The site on this target, a DUF6434 domain-containing protein from Pseudomonadota, poses a problem of mixed chemistry. Its helices and loops carry arginines, acids and amides right beside a few hydrophobic side chains. A binder has to cover the greasy surface without stripping water from polar groups and leaving them unpartnered.

Target sequence: MRDTHEDPSSASGPVRFDWHSDPITRATPVDEHYRNTQNVRRFLVTMCGDGFAFDRAFMAWIRNGVAKTMGDVADEWQRRHTGTVPT

Starting minibinder, 69 residues: NKKIRIKIMKKIIKKLIKELKKLDGDEEDIKELMEYLDKAESEDALDEVLYMVDFKFYMYGKRILRLLQ

Here is the predicted structure of the unmutated complex.
Amino acid sequence: MRDTHEDPSSASGPVRFDWHSDPITRATPVDEHYRNTQNVRRFLVTMCGDGFAFDRAFMAWIRNGVAKTMGDVADEWQRRHTGTVPT
Amino acid sequence: NKKIRIKIMKKIIKKLIKELKKLDGDEEDIKELMEYLDKAESEDALDEVLYMVDFKFYMYGKRILRLLQ
């Protein structure tokens, strides 16, 4: 059973970004609370196309913490796969 | 063979997800990972699930190291 005393902050305090459900945009910061969720995957598929996948090299790049925003993440995947057209 | 390899990979990844559940406890992450694992039908799809699981172990480890300071 999960402890529920942490940060429900839903009253009028700060609300932490929910990587599972909150809308992701290009400006969304990639920070220490980043979670690699279905929500993130849906955003990246939308930005990068049906060929998107969390491949080994790309996940290692994300892990290294270079990206500042989710837009940077999408752009980097596209740069790595530019000129490749799935058939 | 490929079918045998996929079956073995699913078993290993499922065990890793169960261990992650004991450590992290984020039930929504675990549910999402199990759904991905269930849908995976190729080695590439299973590799994707494995990389997602590995990433969560990495983040858990970073959190624990921070607590030890």

Every structure here is a model, and every binding outcome is computed rather than measured. Each mutant is made from the reference, the best design so far, and compared with it. The first reference is the starting design, which cannot be placed on the target with confidence.

## Mutant 1

With Asp29→Trp in binder helix 2 and Asp54→Gln in helix 3, predicted binding seems weaker than for the reference. Two carboxylates give way to a bulky indole and a neutral amide. Neither design docks reliably, so no contacts explain the loss.

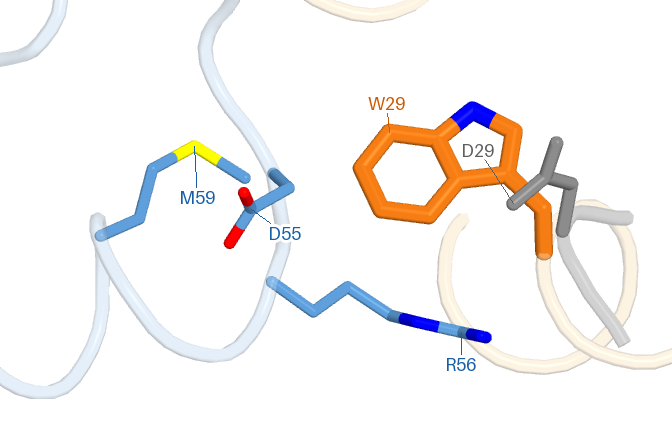
Binder Asp29→Trp near target Asp55, Arg56 and Met59, with the old side chain overlaid in gray, the new one orange and target residues blue. In every panel, a dashed line is a polar contact in that particular model; the description keeps to bonds found in a majority of the models.

## Mutant 2

Modelled binding with Glu32→Lys in helix 2 and Met52→Gln in helix 3 trails the reference. One mutation reverses a charge and the other makes a hydrophobic side chain polar, while the binder's placement stays uncertain.

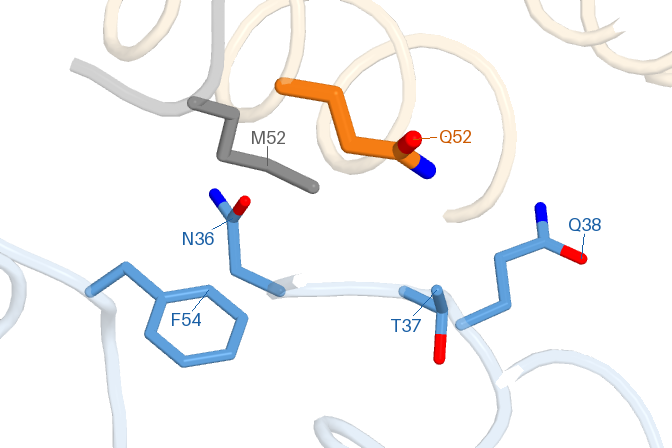
Met52→Gln with target Asn36, Thr37, Gln38 and Phe54.

## Mutant 3

For Asp24→Thr in helix 1 and Glu48→Ser in helix 3, the predicted direction of binding is downward. Trading two acids for small hydroxyl side chains still yields no interface firm enough to interpret.

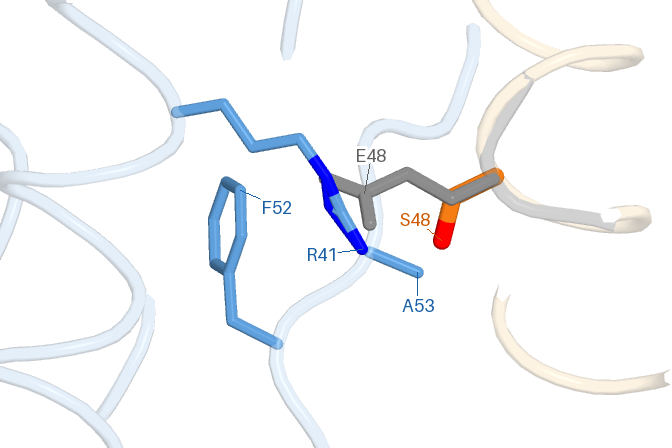
Glu48→Ser, overlaid, with target Arg41, Phe52 and Ala53.

## Mutant 4

If tested, Glu48→Asn with Met52→Glu is expected to come out behind the reference. The pair effectively moves a negative charge one turn along helix 3 at the cost of a methionine. Docking remains unresolved, as does the cause.

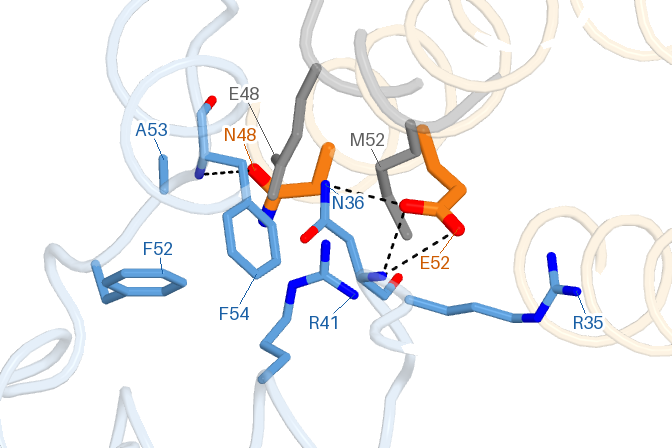
Glu48→Asn and Met52→Glu with target Arg35, Asn36, Arg41 and Phe54.

## Mutant 5

Glu28→Met in helix 2 with Tyr51→Phe in helix 3 appears to lower computed affinity. Removing a charge and a hydroxyl makes the surface greasier, but does not settle the binder onto a site.

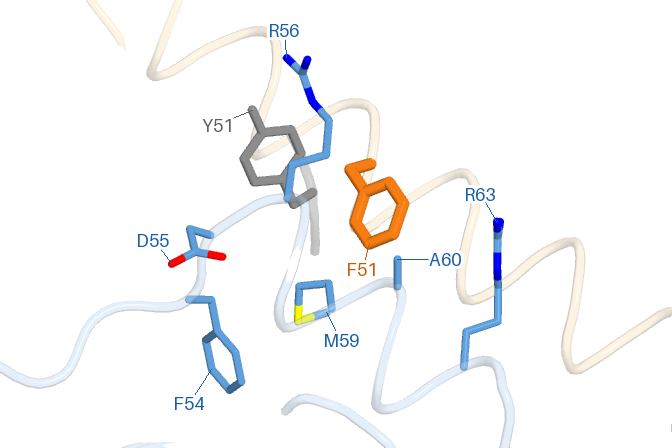
Tyr51→Phe with target Arg56, Met59, Ala60 and Arg63.

## Mutant 6

The Glu28→Ser, Asp29→Leu mutant falls short of the reference in predicted binding. Helix 2 loses two adjacent acids, again without trustworthy contacts to read. The starting design remains the reference.

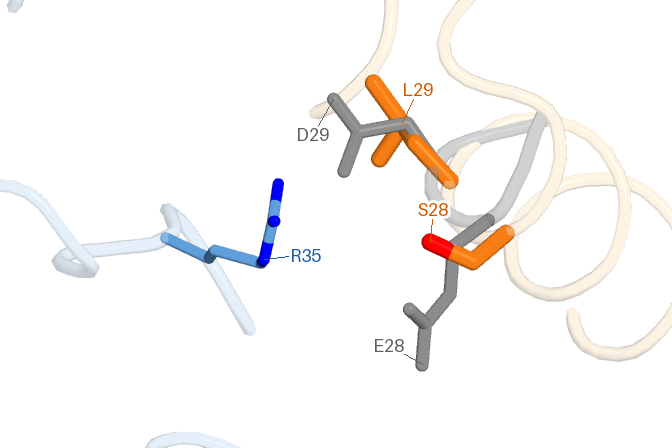
Glu28→Ser and Asp29→Leu, overlaid, with target Arg35.

## Mutant 7

Asp24→Thr in helix 1 and Lys56→Ala in helix 3 send predicted binding sharply upward. The binder now docks convincingly, although neither new side chain holds a steady contact with the target.

Binder position 56 lies near target Arg35, so removing the lysine may relieve repulsion and crowding, and alanine also suits a helix. Thr24 did not rescue mutant 3, but it had a different partner there, so neither mutation is isolated. Both are carried forward in the new reference.

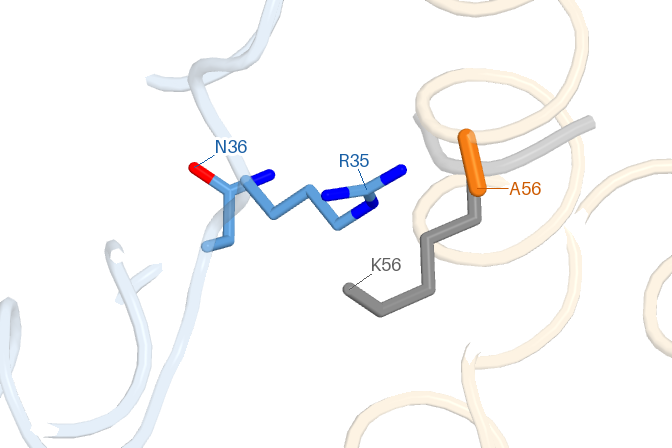
Lys56→Ala with target Arg35 and Asn36.

## Mutant 8

In a test, Asp26→Glu with Asp29→Gly would be expected to finish behind the reference. Binder Asp29 lies against target His20 and Arg35 and forms a salt bridge with the arginine, whereas glycine only grazes His20. In the binder's loop, Asp26 merely brushed His20, but the longer Glu26 takes over the bridge to Arg35, and binder Ala56 now meets that arginine too. A bridge from a loop may be poor compensation for the lost packing, and glycine may loosen helix 2.

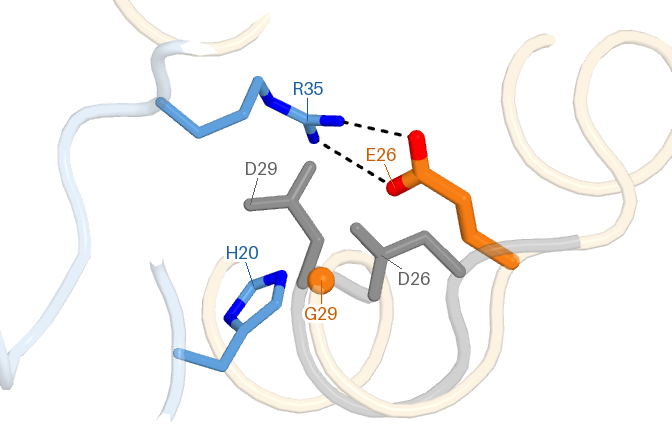
Asp26→Glu and Asp29→Gly with target His20 and Arg35.

## Mutant 9

With Asp29→Gln and Glu32→Asn, modelled binding looks far weaker than for the reference. There, binder Glu32 rests on target His20 and Gln38 and hydrogen-bonds to the Gln38 backbone, one turn from the Asp29 salt bridge. The mutant no longer docks reliably, plausibly because neutral amides of different lengths reproduce neither the charge nor the reach of these acids.

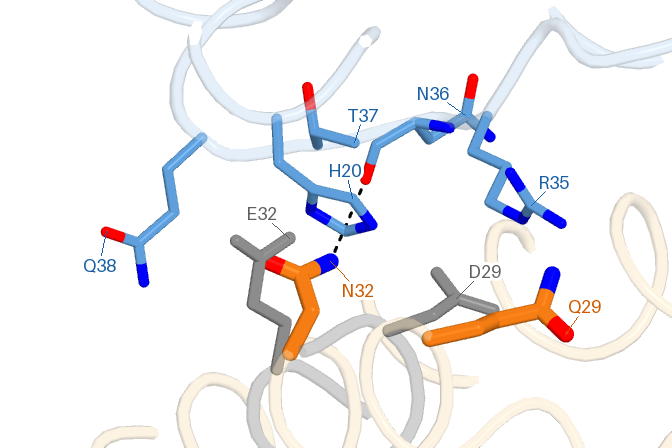
Asp29→Gln and Glu32→Asn with target His20, Arg35 and Gln38.

## Mutant 10

Predicted binding with Asp47→Trp and Arg66→Asn trails the reference by a wide margin. Helix 3 loses a salt bridge near each end: binder Asp47 to target Arg56, and binder Arg66 to target Glu32. The tryptophan finds no stable partner, and the asparagine hardly reaches the glutamate. Between them, binder Tyr51 leaves target Ala60, and binder Met52 trades target Met59 for Asn36, suggesting that the bridges help align the helix.

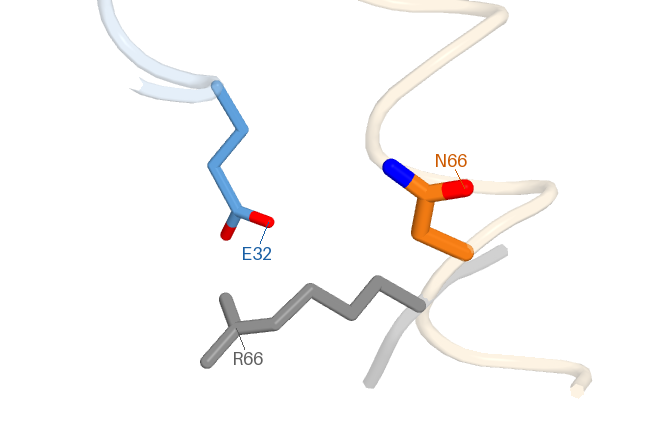
Arg66→Asn with target Glu32.

## Mutant 11

For binder Glu32→Gln and Tyr51→Lys, computed binding moves steeply downward. The Tyr51 ring had lain across target Arg56, Met59 and Ala60. Lysine would offer less surface and put a positive charge near an arginine, while glutamine removes the charge beside target His20. Either could explain why the docking becomes uncertain.

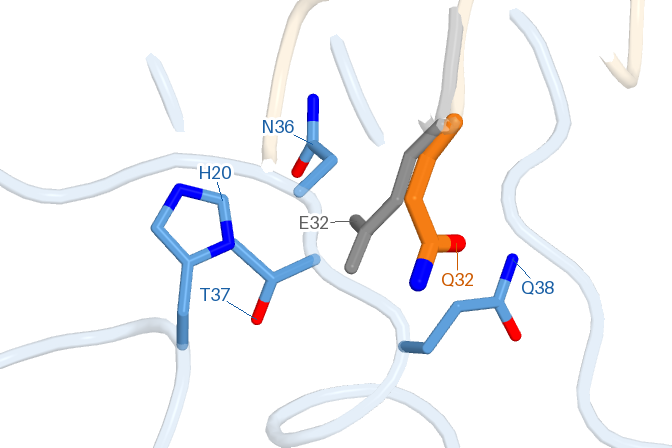
Binder Glu32→Gln, overlaid on the earlier pose, with target His20, Asn36, Thr37 and Gln38.

## Mutant 12

If tested, binder Asp26→Trp with Arg63→Tyr is predicted to land far behind the reference. Trp26 settles against target Arg35, but Tyr63 gives up the arginine's contacts with target Glu32 and His33. Binder Asp29 gains a hydrogen bond to target His20, and binder Tyr36 and Glu48 engage target Arg41. Meanwhile binder Tyr51 and Met52 lose target Ala60 and Met59, respectively. The new contacts apparently cannot repay the packing lost along helix 3.

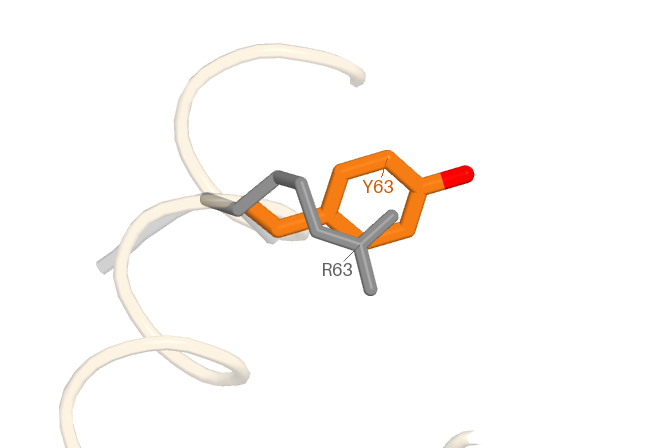
Binder Arg63→Tyr, overlaid, with no target residue within drawing range.

## Mutant 13

Asp26→Gly with Tyr36→His seems to bind much more weakly than the reference in the model. Tyr36, in binder helix 2, had hydrogen-bonded to target Gln38. Histidine has a shorter reach, and glycine may make the loop floppier, but with no dependable placement the contacts cannot separate these effects.

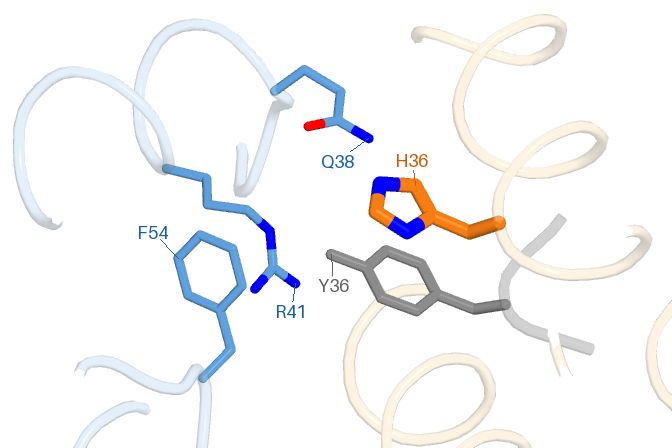
Tyr36→His with target Gln38, Arg41 and Phe54.

## Mutant 14

Binder Tyr51→Phe with Met59→His lags far behind the reference in predicted binding. Phenylalanine keeps the ring that covered target Arg56, Met59 and Ala60, while histidine replaces a flexible chain that leaned on target Glu32. The complex becomes ill-defined, perhaps through the missing hydroxyl, the stiffer and more polar imidazole, or both.

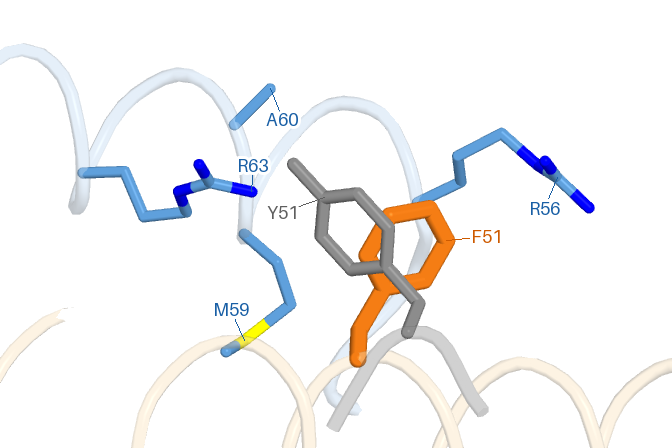
Tyr51→Phe with target Arg56, Met59, Ala60 and Arg63.

## Mutant 15

Binder Asp29→His and Arg63→Ser drive modelled binding sharply downward. The first removes the acid paired with target Arg35, and the second removes the long side chain lying on target Glu32 and His33. Both held the same target loop, which may be why no clear binding mode survives.

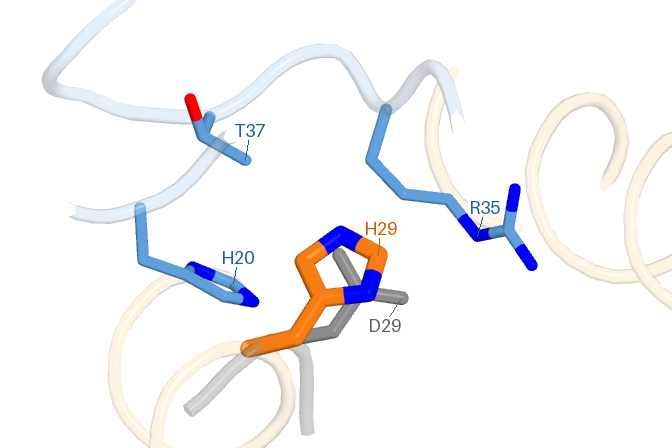
Asp29→His with target His20, Arg35 and Thr37.

## Mutant 16

If tested, Tyr36→His with Glu48→Val is expected to come out far ahead of the reference. His36 gives up the hydrogen bond to target Gln38 and only brushes it. Where binder Glu48 grazed target Met59, Val48 lightly touches target Phe54, Asp55 and Met59, and binder Ala56 now rests against target Arg35.

These are modest contacts for so large a change. Valine may suit a hydrophobic edge beside an aspartate better than glutamate does, or than the polar serine and asparagine of mutants 3 and 4. His36 also appeared in mutant 13, so its company evidently matters, but neither mutation is tried alone. Both enter the new reference.

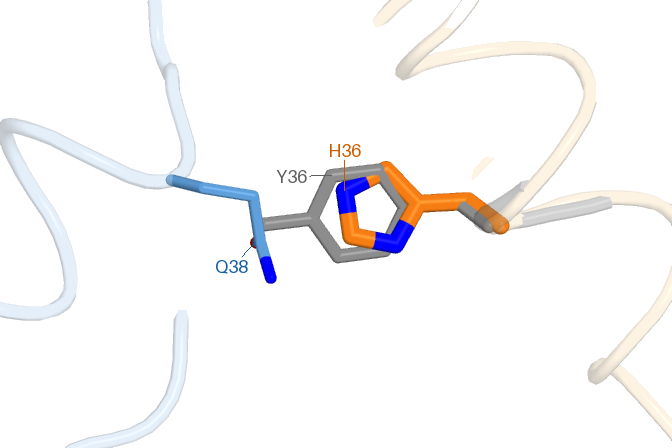
Tyr36→His, overlaid, with target Gln38.

## Mutant 17

With Leu23→Tyr and Asp26→Asn, predicted affinity seems far lower than for the new reference. Binder Leu23 had no lasting target contact and Asp26 only skimmed target His20, so the contacts do little to explain the loss of reliable docking. The end of helix 1 and the following loop may be disturbed.

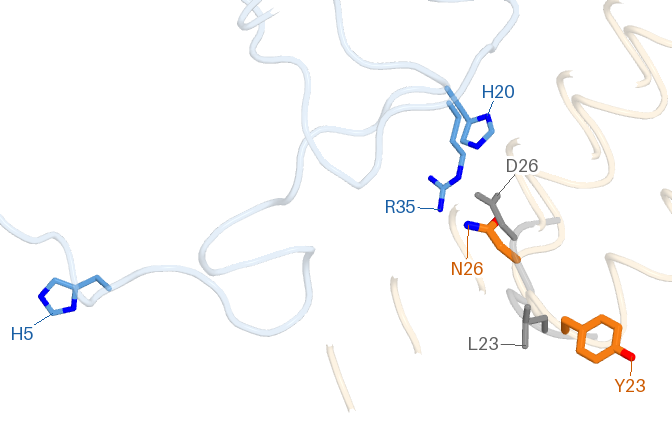
Leu23→Tyr and Asp26→Asn with target His5, His20 and Arg35.

## Mutant 18

Computed binding for binder Met52→Ile with Arg63→Glu falls far short of the reference. Met52 had nestled against target Phe54 and Met59, where a branched isoleucine may fit poorly. Binder Arg63 sat near the like charge of target Arg35, but also lay on target Glu32 and His33. Any relief from reversing its charge seems outweighed, and the placement becomes doubtful.

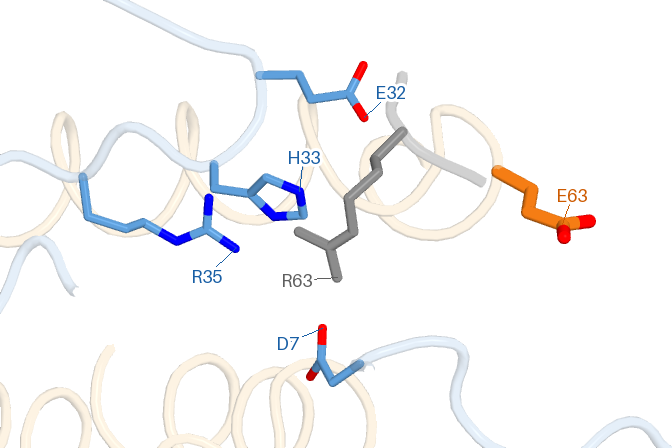
Binder Arg63→Glu, overlaid on the earlier pose, with target Asp7, Glu32, His33 and Arg35.

## Mutant 19

For Asp47→Tyr and Tyr51→Arg, the predicted shift in binding is strongly downward. Target Arg56 loses its salt-bridge partner, and the ring that covered it and target Met59 and Ala60 becomes another cation. Repulsion and lost packing plausibly explain why the binder no longer finds a definite seat.

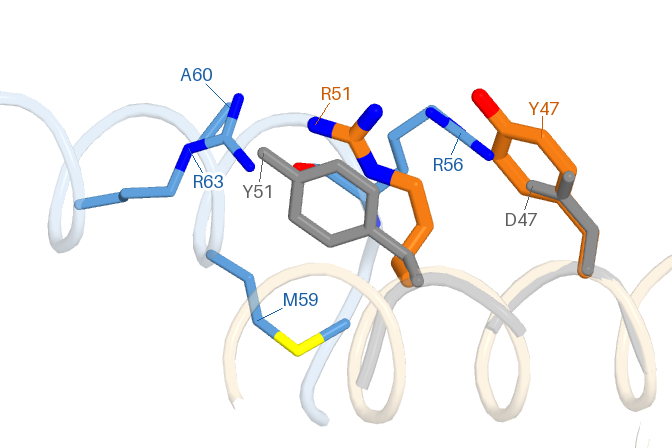
Asp47→Tyr and Tyr51→Arg, overlaid on the earlier pose, with target Arg56, Met59, Ala60 and Arg63.

## What the target asks of a binder

The best design overall is mutant 16, which carries Asp24→Thr, Tyr36→His, Glu48→Val and Lys56→Ala. Its interface is modelled with confidence, and it is predicted to bind far better than the start.

Final sequence: NKKIRIKIMKKIIKKLIKELKKLTGDEEDIKELMEHLDKAESEDALDVVLYMVDFAFYMYGKRILRLLQ

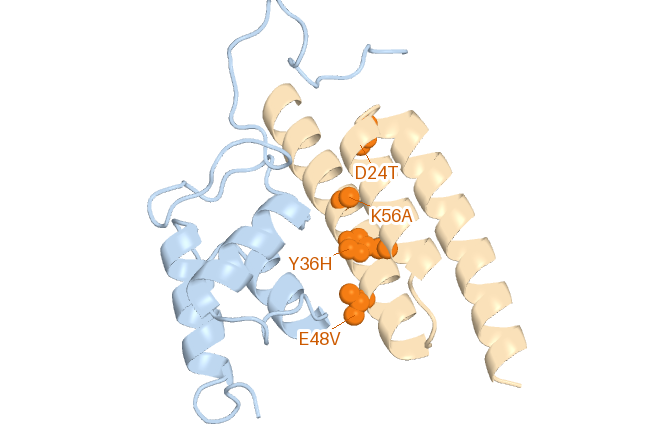
The final complex, target pale blue and binder pale orange, with side chains that differ from the start as orange spheres.

The predictions favor an aromatic and methionine-rich center on binder helix 3. Tyr51 covers target Arg56, Met59 and Ala60, and Met52 meets target Phe54 and Met59. Binder Phe55 contacts target Tyr34, Asn36, Met59, Ile62 and Arg63, and binder Tyr58 lies on that same arginine, though neither of these two rings is probed by mutation.

Around this center they favor complementary charges: binder Asp29, Asp47 and Asp54 against target Arg35, Arg56 and Arg63, respectively, and binder Arg66 against target Glu32. The long side chains of binder Met59 and Arg63 also lean on that glutamate, while binder Glu32 hydrogen-bonds to target His20 and the Gln38 backbone.

At the rim, the models prefer small nonpolar residues at binder positions 48 and 56, probably because these avoid placing like charges near target Asp55 and Arg35. They disfavor designs that remove the paired acids, put charge at binder position 51 or 52, or replace binder Asp26 or Arg63. Since the mutations always come in pairs, each single-position preference remains an inference.